# Substitutions in a nanobody designed against Bacteroides RelE

The target was the addiction module toxin RelE from Bacteroides.

Target sequence: MLVFYSIQAFRNALTKLCSKPKEGYGSVVKDICNSFKDKSIEEIRINRDMVLNEDNFTIIKFRVPNSGQKLSKKDGFRLIYLVHKQREEITFLYIYPKRGPQGLITLKDNDIISLLKDYVDEKQDLVSHDIADNLG

Starting nanobody, numbered sequentially along the chain: EVQLVESGGGLVQAGGSLGLSCSASGLTSSIIAMGWYRQAPGKQREFVARITRDGSTSYADTVKGRFTISRDNAKNTVYLQMNSLKPEDTAVYYCSSLSGSLGEYWGQGTLVTVSS

Here is the predicted structure of the unmutated complex.
Amino acid sequence: MLVFYSIQAFRNALTKLCSKPKEGYGSVVKDICNSFKDKSIEEIRINRDMVLNEDNFTIIKFRVPNSGQKLSKKDGFRLIYLVHKQREEITFLYIYPKRGPQGLITLKDNDIISLLKDYVDEKQDLVSHDIADNLG
Amino acid sequence: EVQLVESGGGLVQAGGSLGLSCSASGLTSSIIAMGWYRQAPGKQREFVARITRDGSTSYADTVKGRFTISRDNAKNTVYLQMNSLKPEDTAVYYCSSLSGSLGEYWGQGTLVTVSS
Repeated sequence: MLVFYSIQAFRNALTKLCSKPKEGYGSVVKDICNSFKDKSIEEIRINRDMVLNEDNFTIIKFRVPNSGQKLSKKDGFRLIYLVHKQREEITFLYIYPKRGPQGLITLKDNDIISLLKDYVDEKQDLVSHDIADNLG
Repeated sequence: EVQLVESGGGLVQAGGSLGLSCSASGLTSSIIAMGWYRQAPGKQREFVARITRDGSTSYADTVKGRFTISRDNAKNTVYLQMNSLKPEDTAVYYCSSLSGSLGEYWGQGTLVTVSS
């Protein structure tokens, strides 16, 4: 069974993303959860959008639709997550939209390294999530 | 097993320059990134500069344009050239590395003092 965690940077990004409801990002939690339900570890671990692939882990940039705005995976959100290769563990590192007031084109390579460093610093104190319960 | 050894710290006048280096040994997996952090007395440790395995660099806003990070992959050595030094750059400078095994390693630190 897959286990899901997050780092503080993801939780801060999620809170900021949803801080102004009229901006149209309110479906983000549901859209993330739907993207992972019924997926195998192999589908999640092996993704052609690998940002970093190392001995013990892979970092993936994943395309998530914005169902609340009826935006496809292309124009929706980007979810950065880490897959631990030896355990069935997924850690959400960051979330950002492609469109709208908080839209980003992409993260830089050094931003990805900063998220990885946050993961290493926090890995003894990660927050767990239930995909079936809206990341509860 | 993994050791990072800094060198090059010292006393320098404001407006001067100083070069730091850091050598890594004992590594059993690839280095994803190496960098420099600093800690002034009574303050929290802060990021200074980072260089990734593929050569991408990043700098804290407070040092952009004055500091340059570079790397010699053959020697697992990272360098920090510090120019136009200010008294507020006074700190203990720490080398760090991040490996593919999710290991984070730190050096002992080298003191840089910038007098006015």

All structures and binding effects described here were computed, and none was measured.

## Glycine 100 to lysine

In the glycine 100 to lysine mutant, the predicted interaction was greatly weakened relative to the starting design. Gly100, in the binder's CDR3, had lain lightly against the target's Glu54, Asp55, Asn56 and Phe57. Lysine might have complemented these acidic residues, but no reliable binding pose emerged, and the substitution was dropped.

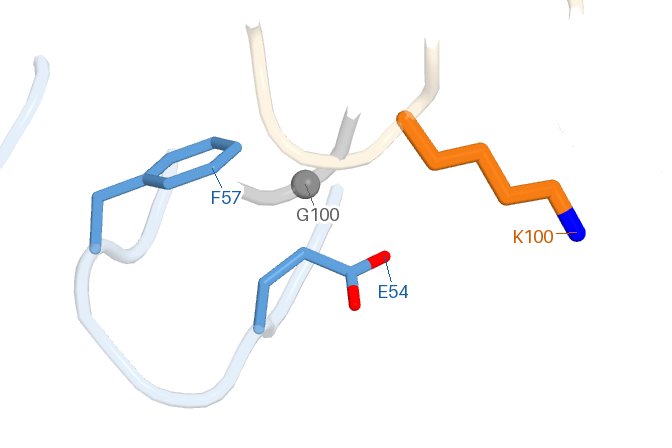
Glycine 100 to lysine near target Glu54 and Phe57, with the old side chain gray, the new one orange and target residues blue. Dashes in these pictures mark polar contacts in a single prediction; a bond that most other predictions lack is treated as absent in the text.

## Glutamate 104 to aspartate

The binder with glutamate 104 to aspartate was a comparable predicted hit to the starting design and was not kept. In CDR3, Glu104 had formed a salt bridge with target Lys117 while lying near the like-charged Asp121. The shorter aspartate made no stable contact, and the binder shifted. Its Tyr37 left Lys117, and its Ile32 moved from target Glu54 and Phe57 to Asp109, Ile112 and Ile113, possibly offsetting the losses.

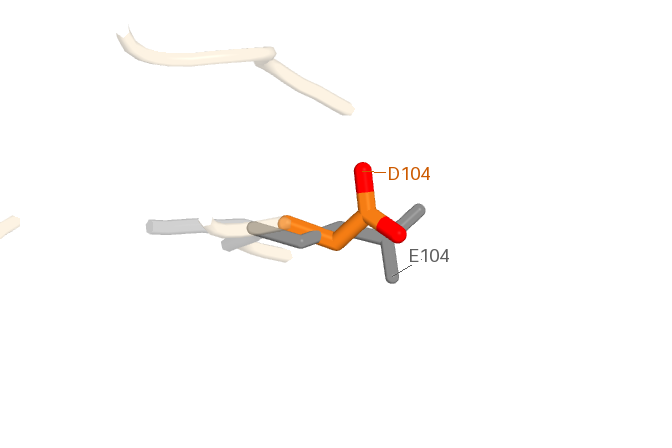
Glutamate 104 to aspartate, with the earlier binder superimposed on the new pose and no target residue near enough to draw.

## Glycine 100 to asparagine

With glycine 100 changed to asparagine, modelled binding was about as strong as before. The compact, neutral amide rested against target Glu54, which glycine had only grazed, but the binder's Ser30 lost its hydrogen bond to that residue. These effects may have cancelled, and glycine was retained.

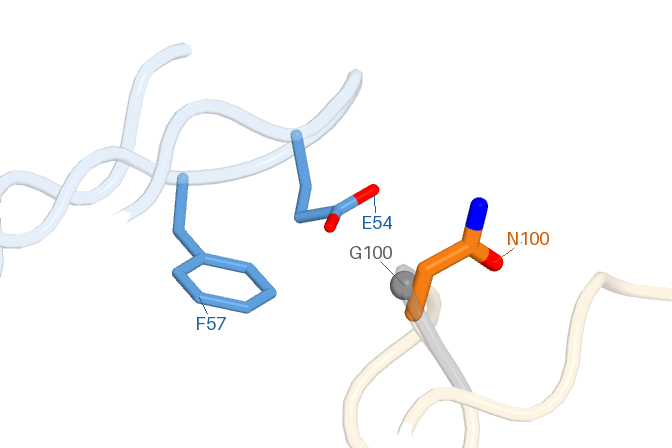
Glycine 100 to asparagine, with target Glu54 and Phe57.

## Glycine 100 to arginine and serine 101 to asparagine

The mutant combining glycine 100 to arginine with serine 101 to asparagine was judged worse in predicted binding and was discarded. Arg100 packed against target Glu54 and formed a salt bridge with it, while neighbouring position 101 merely traded a faint contact with target Asn56 for one with Phe57.

In CDR1, however, Ser30 lost its hydrogen bond and Ile32 left target Leu52 and Glu54. The salt bridge and new packing on target Asn110, Ile113 and Ser114 apparently did not compensate.

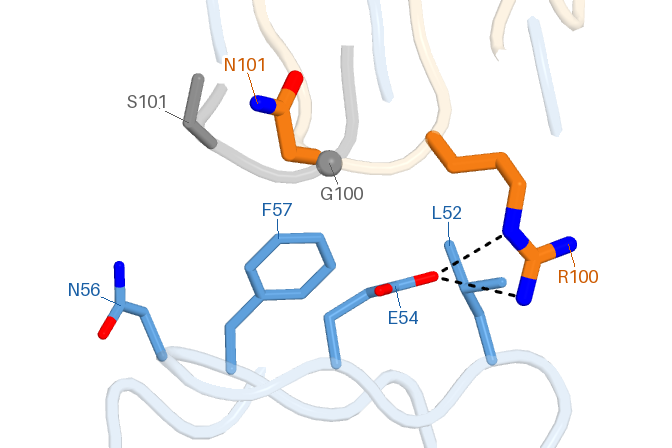
Glycine 100 to arginine and serine 101 to asparagine, with target Leu52, Glu54, Asn56 and Phe57.

## Glycine 100 to glutamate

Changing glycine 100 to glutamate was expected to leave the nanobody far less able to bind, and it was not adopted. No credible pose was found. Repulsion from target Glu54 and Asp55 was plausible, but lysine had fared as poorly, suggesting that long charged side chains of either sign were hard to accommodate.

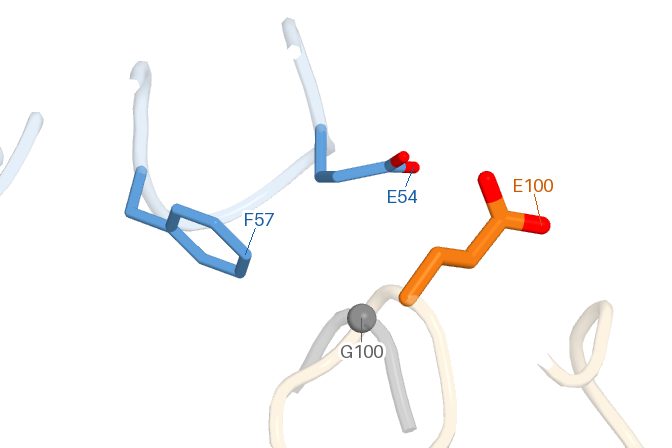
Glycine 100 to glutamate, with target Glu54 and Phe57.

## Leucine 98 to phenylalanine and leucine 102 to isoleucine

In our computational screen, leucine 98 to phenylalanine with leucine 102 to isoleucine was predicted to weaken binding sharply. These CDR3 leucines had covered a hydrophobic patch on the target, Leu98 contacting Leu116 and Leu102 contacting Phe57, Tyr119 and Val120. Both replacements were hydrophobic, yet the complex could not be modelled confidently, which suggested that shape also mattered. Neither was kept.

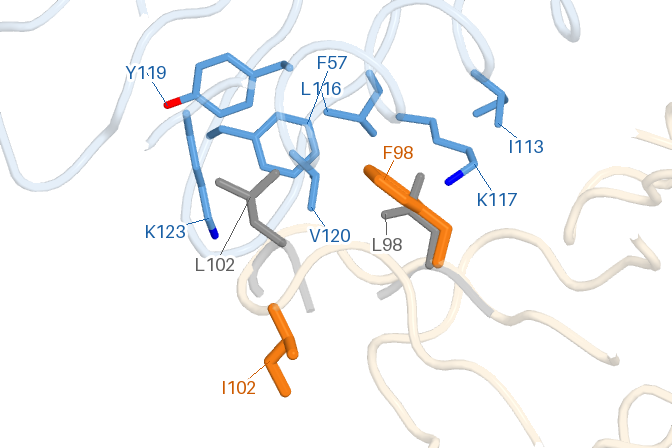
Leucine 98 to phenylalanine and leucine 102 to isoleucine, overlaid on the earlier pose beside target Phe57, Leu116, Tyr119 and Val120.

## Leucine 98 to glutamate and glycine 100 to leucine

In the mutant carrying leucine 98 to glutamate and glycine 100 to leucine, the computed interaction was much weaker, and both were rejected. No dependable pose was obtained. Glutamate would have put a charge against target Leu116, and leucine would have added nonpolar bulk beside the target's acidic loop. Either could have been responsible.

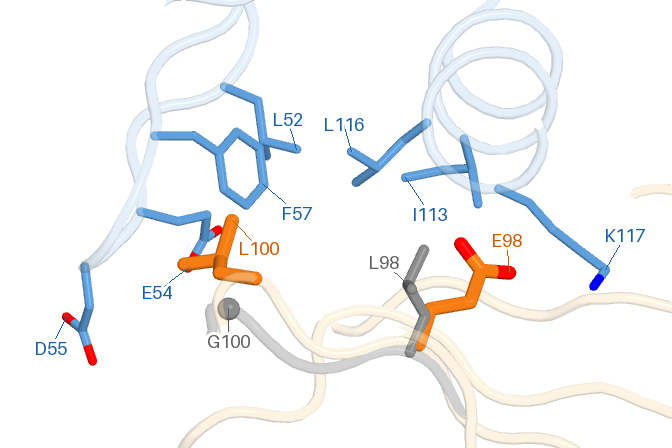
Leucine 98 to glutamate and glycine 100 to leucine, overlaid on the earlier pose beside target Glu54, Asp55, Phe57 and Leu116.

## Glycine 100 to arginine and leucine 102 to histidine

The binder with glycine 100 to arginine and leucine 102 to histidine was a far weaker predicted hit and was set aside. It had no convincing pose, although Arg100 had allowed one in an earlier mutant. A polar imidazole may have been a poor replacement for leucine against target Phe57, Tyr119 and Val120.

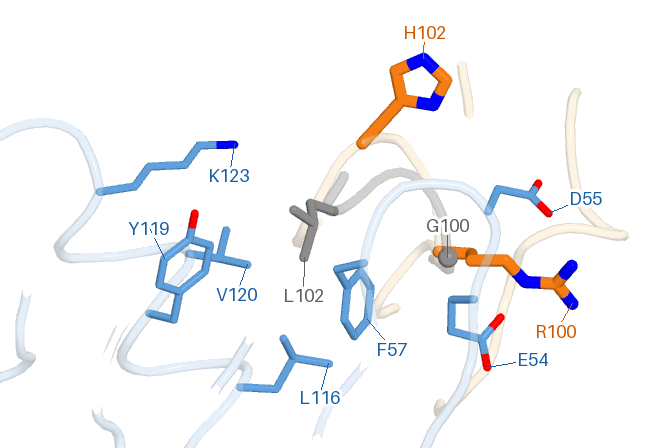
Glycine 100 to arginine and leucine 102 to histidine, overlaid on the earlier pose beside target Glu54, Phe57, Tyr119 and Val120.

## Serine 29 to arginine and leucine 98 to tyrosine

With serine 29 changed to arginine and leucine 98 to tyrosine, modelled binding was much weaker, and neither change was retained. In CDR1, Ser29 had brushed target Asp55, whereas arginine found no steady partner. Tyr98 lay against target Ile113 and Lys117 instead of Leu116.

The binder shifted, perhaps to accommodate the ring. Despite some new packing, its Ser30 and Ile32 lost target Glu54, Ile32 also left Phe57, and its Arg50 approached the like-charged Lys117.

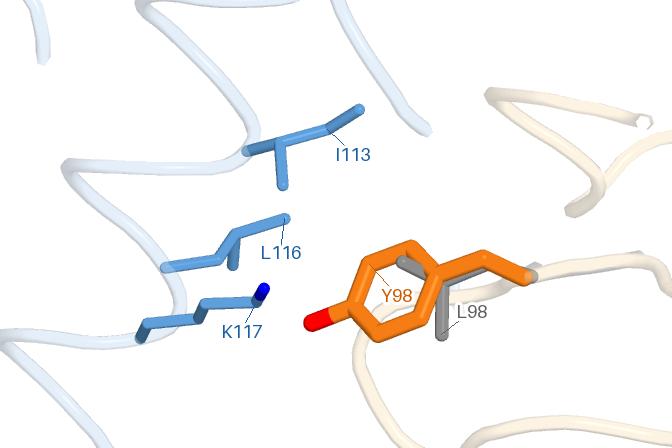
Leucine 98 to tyrosine, with target Ile113, Leu116 and Lys117 and the earlier binder superimposed on the new pose.

## Glycine 100 to arginine and leucine 102 to phenylalanine

The mutant pairing glycine 100 to arginine with leucine 102 to phenylalanine was judged far worse in predicted binding and was dropped. It could not be placed reliably on the target. Phenylalanine preserved hydrophobicity, but its rigid ring may not have fitted leucine's place against target Phe57, Tyr119 and Val120. Arg100 may also have contributed.

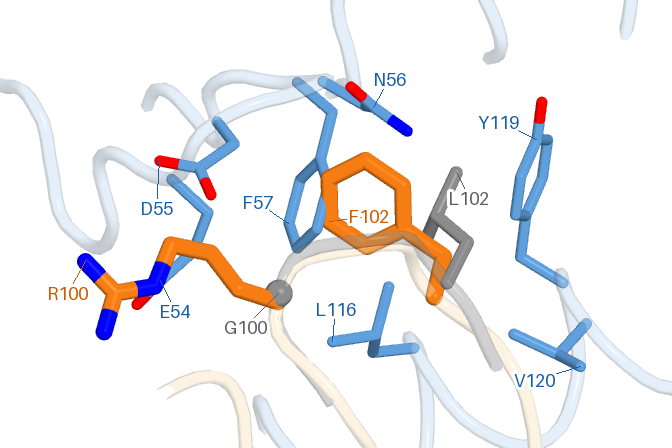
Glycine 100 to arginine and leucine 102 to phenylalanine, overlaid on the earlier pose beside target Glu54, Phe57, Tyr119 and Val120.

## Serine 56 to glycine and leucine 102 to glycine

Changing serine 56 and leucine 102 to glycine was expected to leave the nanobody less able to bind, so both original residues stayed. Position 56, in CDR2, made only marginal contact with target Asn110 before and after. Gly102 merely skimmed target Phe57, Val120 and Lys123, and the binder's Ile32 lost Leu52 and Phe57. Reduced hydrophobic packing was the likelier cause.

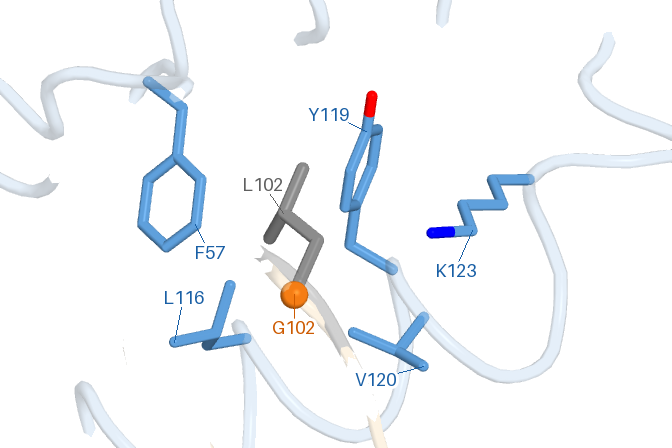
Leucine 102 to glycine, with target Phe57, Tyr119, Val120 and Lys123.

## Glycine 100 to histidine and glutamate 104 to lysine

Glycine 100 to histidine with glutamate 104 to lysine was predicted to weaken binding severely, and the pair was discarded. No trustworthy pose resulted. Lys104 might have paired with target Asp121, but would have replaced the salt bridge to Lys117 with repulsion. Histidine also added bulk near the target's acidic loop, and the effects could not be separated.

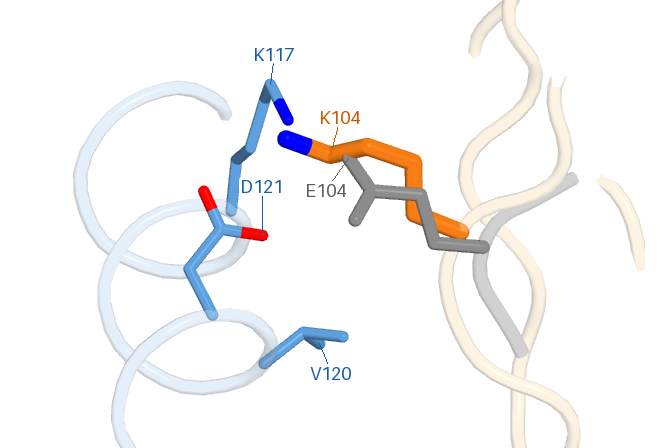
Glutamate 104 to lysine, overlaid on the earlier pose beside target Lys117, Val120 and Asp121.

## Arginine 50 to aspartate and serine 101 to histidine

In the mutant carrying arginine 50 to aspartate and serine 101 to histidine, the predicted interaction was weakened, and the starting design remained the best so far. Arg50, in CDR2, had packed against target Ile113 and hydrogen-bonded to Ser114. Asp50 instead formed a salt bridge with target Lys117, which lost its contacts with the binder's Glu104 and framework Tyr37. The new pairing thus seemed to compete with existing ones. His101, like serine, only grazed target Asn56.

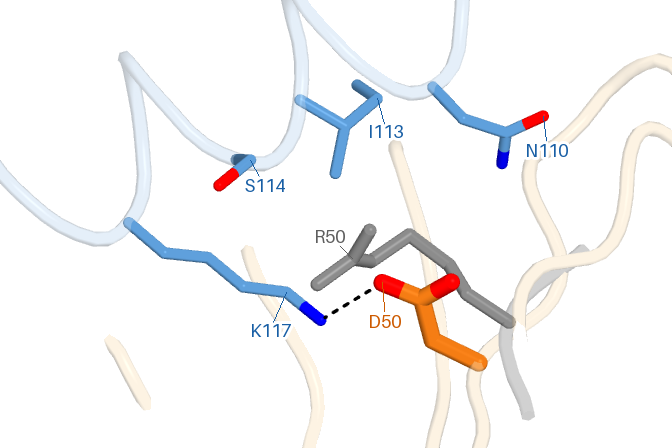
Arginine 50 to aspartate, with target Asn110, Ile113, Ser114 and Lys117.

## Aspartate 54 to serine and glycine 100 to serine

The binder with aspartate 54 to serine and glycine 100 to serine was a stronger predicted hit and became the best design so far. The binder's Asp54, in CDR2, had sat near the like-charged target Asp109, and serine replaced this repulsion with a hydrogen bond. Ser100 rested against target Glu54 and Asp55 and hydrogen-bonded to the latter.

Elsewhere, the binder's Ala33 gained packing on Ile113 and its Ser96 a hydrogen bond to Lys117, while Ser30 lost its bond to Glu54 and Ile32 left Leu52 and Phe57. Small hydroxyl side chains appeared to suit both acidic sites, although neither substitution was tested alone.

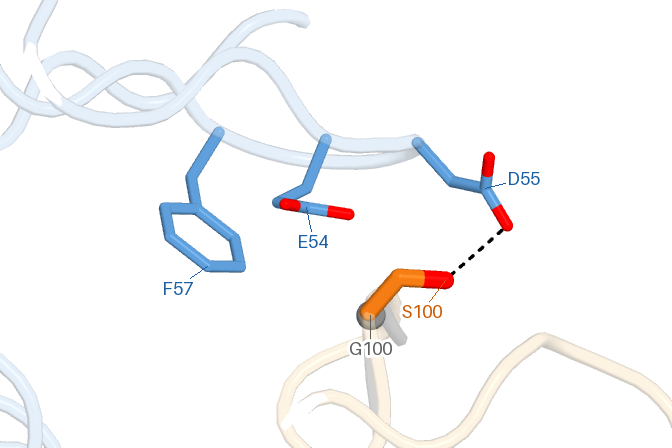
Glycine 100 to serine, with target Glu54, Asp55 and Phe57.

## Arginine 53 to glutamine

With arginine 53 changed to glutamine, modelled binding was weaker than in the best design so far, and arginine was retained. This CDR2 residue had formed a salt bridge with target Glu54, which the shorter, neutral glutamine scarcely reached. The binder's Ser100 also lost its hydrogen bond to Asp55, suggesting that the salt bridge helped hold this edge of the interface in place.

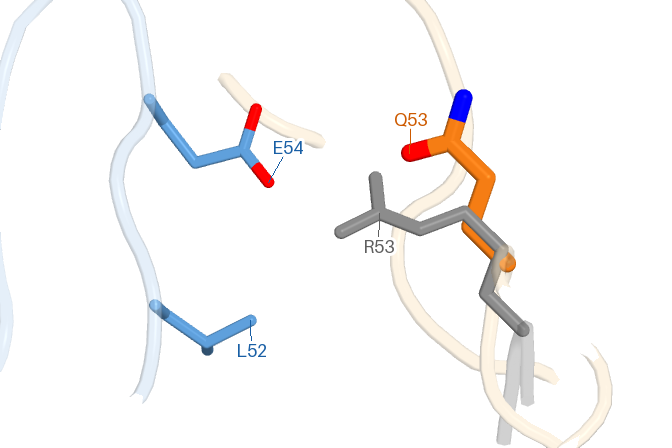
Arginine 53 to glutamine, with target Leu52 and Glu54.

## Isoleucine 32 to leucine

The isoleucine 32 to leucine mutant was judged better in predicted binding and became the best design so far, retaining both new serines. Either side chain at this CDR1 position packed against target Glu54 and Ile113, so its own contacts did not explain the gain. In CDR2, Thr52 gained packing on target Asp109 and Ser56 a hydrogen bond to Asn110. Leucine's different branching may have let that loop settle closer.

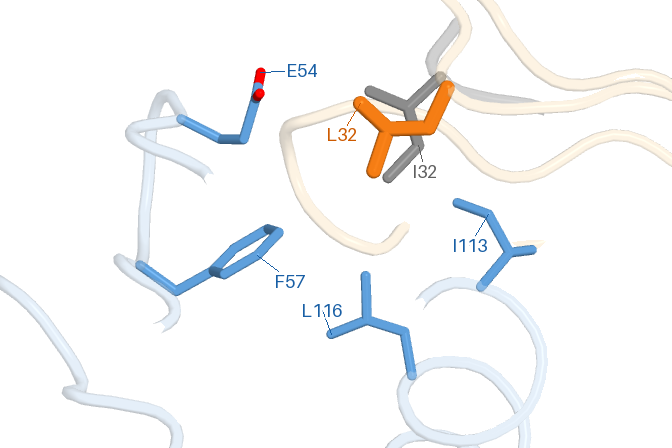
Isoleucine 32 to leucine, with target Glu54, Phe57, Ile113 and Leu116.

## Threonine 28 to valine and threonine 57 to leucine

Changing threonine 28 to valine and threonine 57 to leucine was expected to leave the nanobody about equally able to bind, and neither was kept. Position 28, in CDR1, made no stable contact as either residue, and position 57, in CDR2, only brushed target Asn110. The added hydrophobicity apparently found no partner, and the binder's Ser100 lost its hydrogen bond to Asp55.

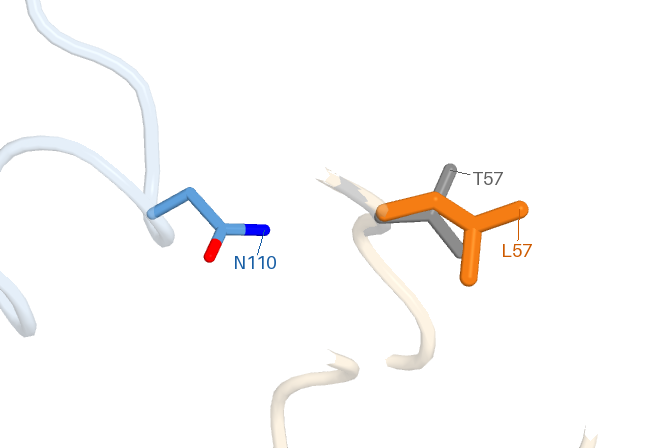
Threonine 57 to leucine, with target Asn110.

## Final design and the target's preferences

The best design overall carried isoleucine 32 to leucine, aspartate 54 to serine and glycine 100 to serine. Its predicted binding was far better than that of the starting nanobody, although the interface was modelled with only moderate confidence.

Final sequence: EVQLVESGGGLVQAGGSLGLSCSASGLTSSILAMGWYRQAPGKQREFVARITRSGSTSYADTVKGRFTISRDNAKNTVYLQMNSLKPEDTAVYYCSSLSSSLGEYWGQGTLVTVSS

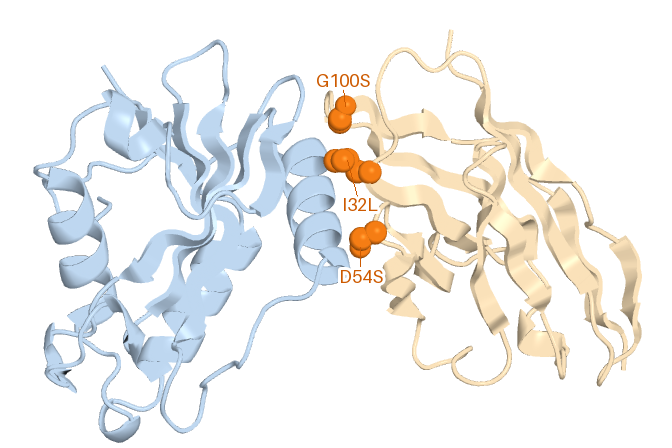
The final complex, with the target pale blue, the binder pale orange and side chains differing from the start shown as orange spheres.

The predictions favored leucines at binder positions 98 and 102, covering target Leu116, Phe57, Tyr119 and Val120, and leucine at 32, against Glu54 and Ile113. They also favored Arg53 paired with target Glu54, and small hydroxyl side chains at binder positions 54 and 100, facing Asp109 and Asp55. The binder's Thr52, Ser56 and Ser58 engaged Asn110, Ala33 and Arg50 rested on Ile113, and Tyr37, Ser96 and Glu104 met Lys117, although aspartate was tolerated at 104.

The predictions argued against replacing either CDR3 leucine, placing long or bulky side chains at 100, neutralizing Arg53, or reversing the charge at 50 or 104, though much of this evidence came from paired substitutions. New salt bridges brought no predicted gain where existing contacts were lost alongside them.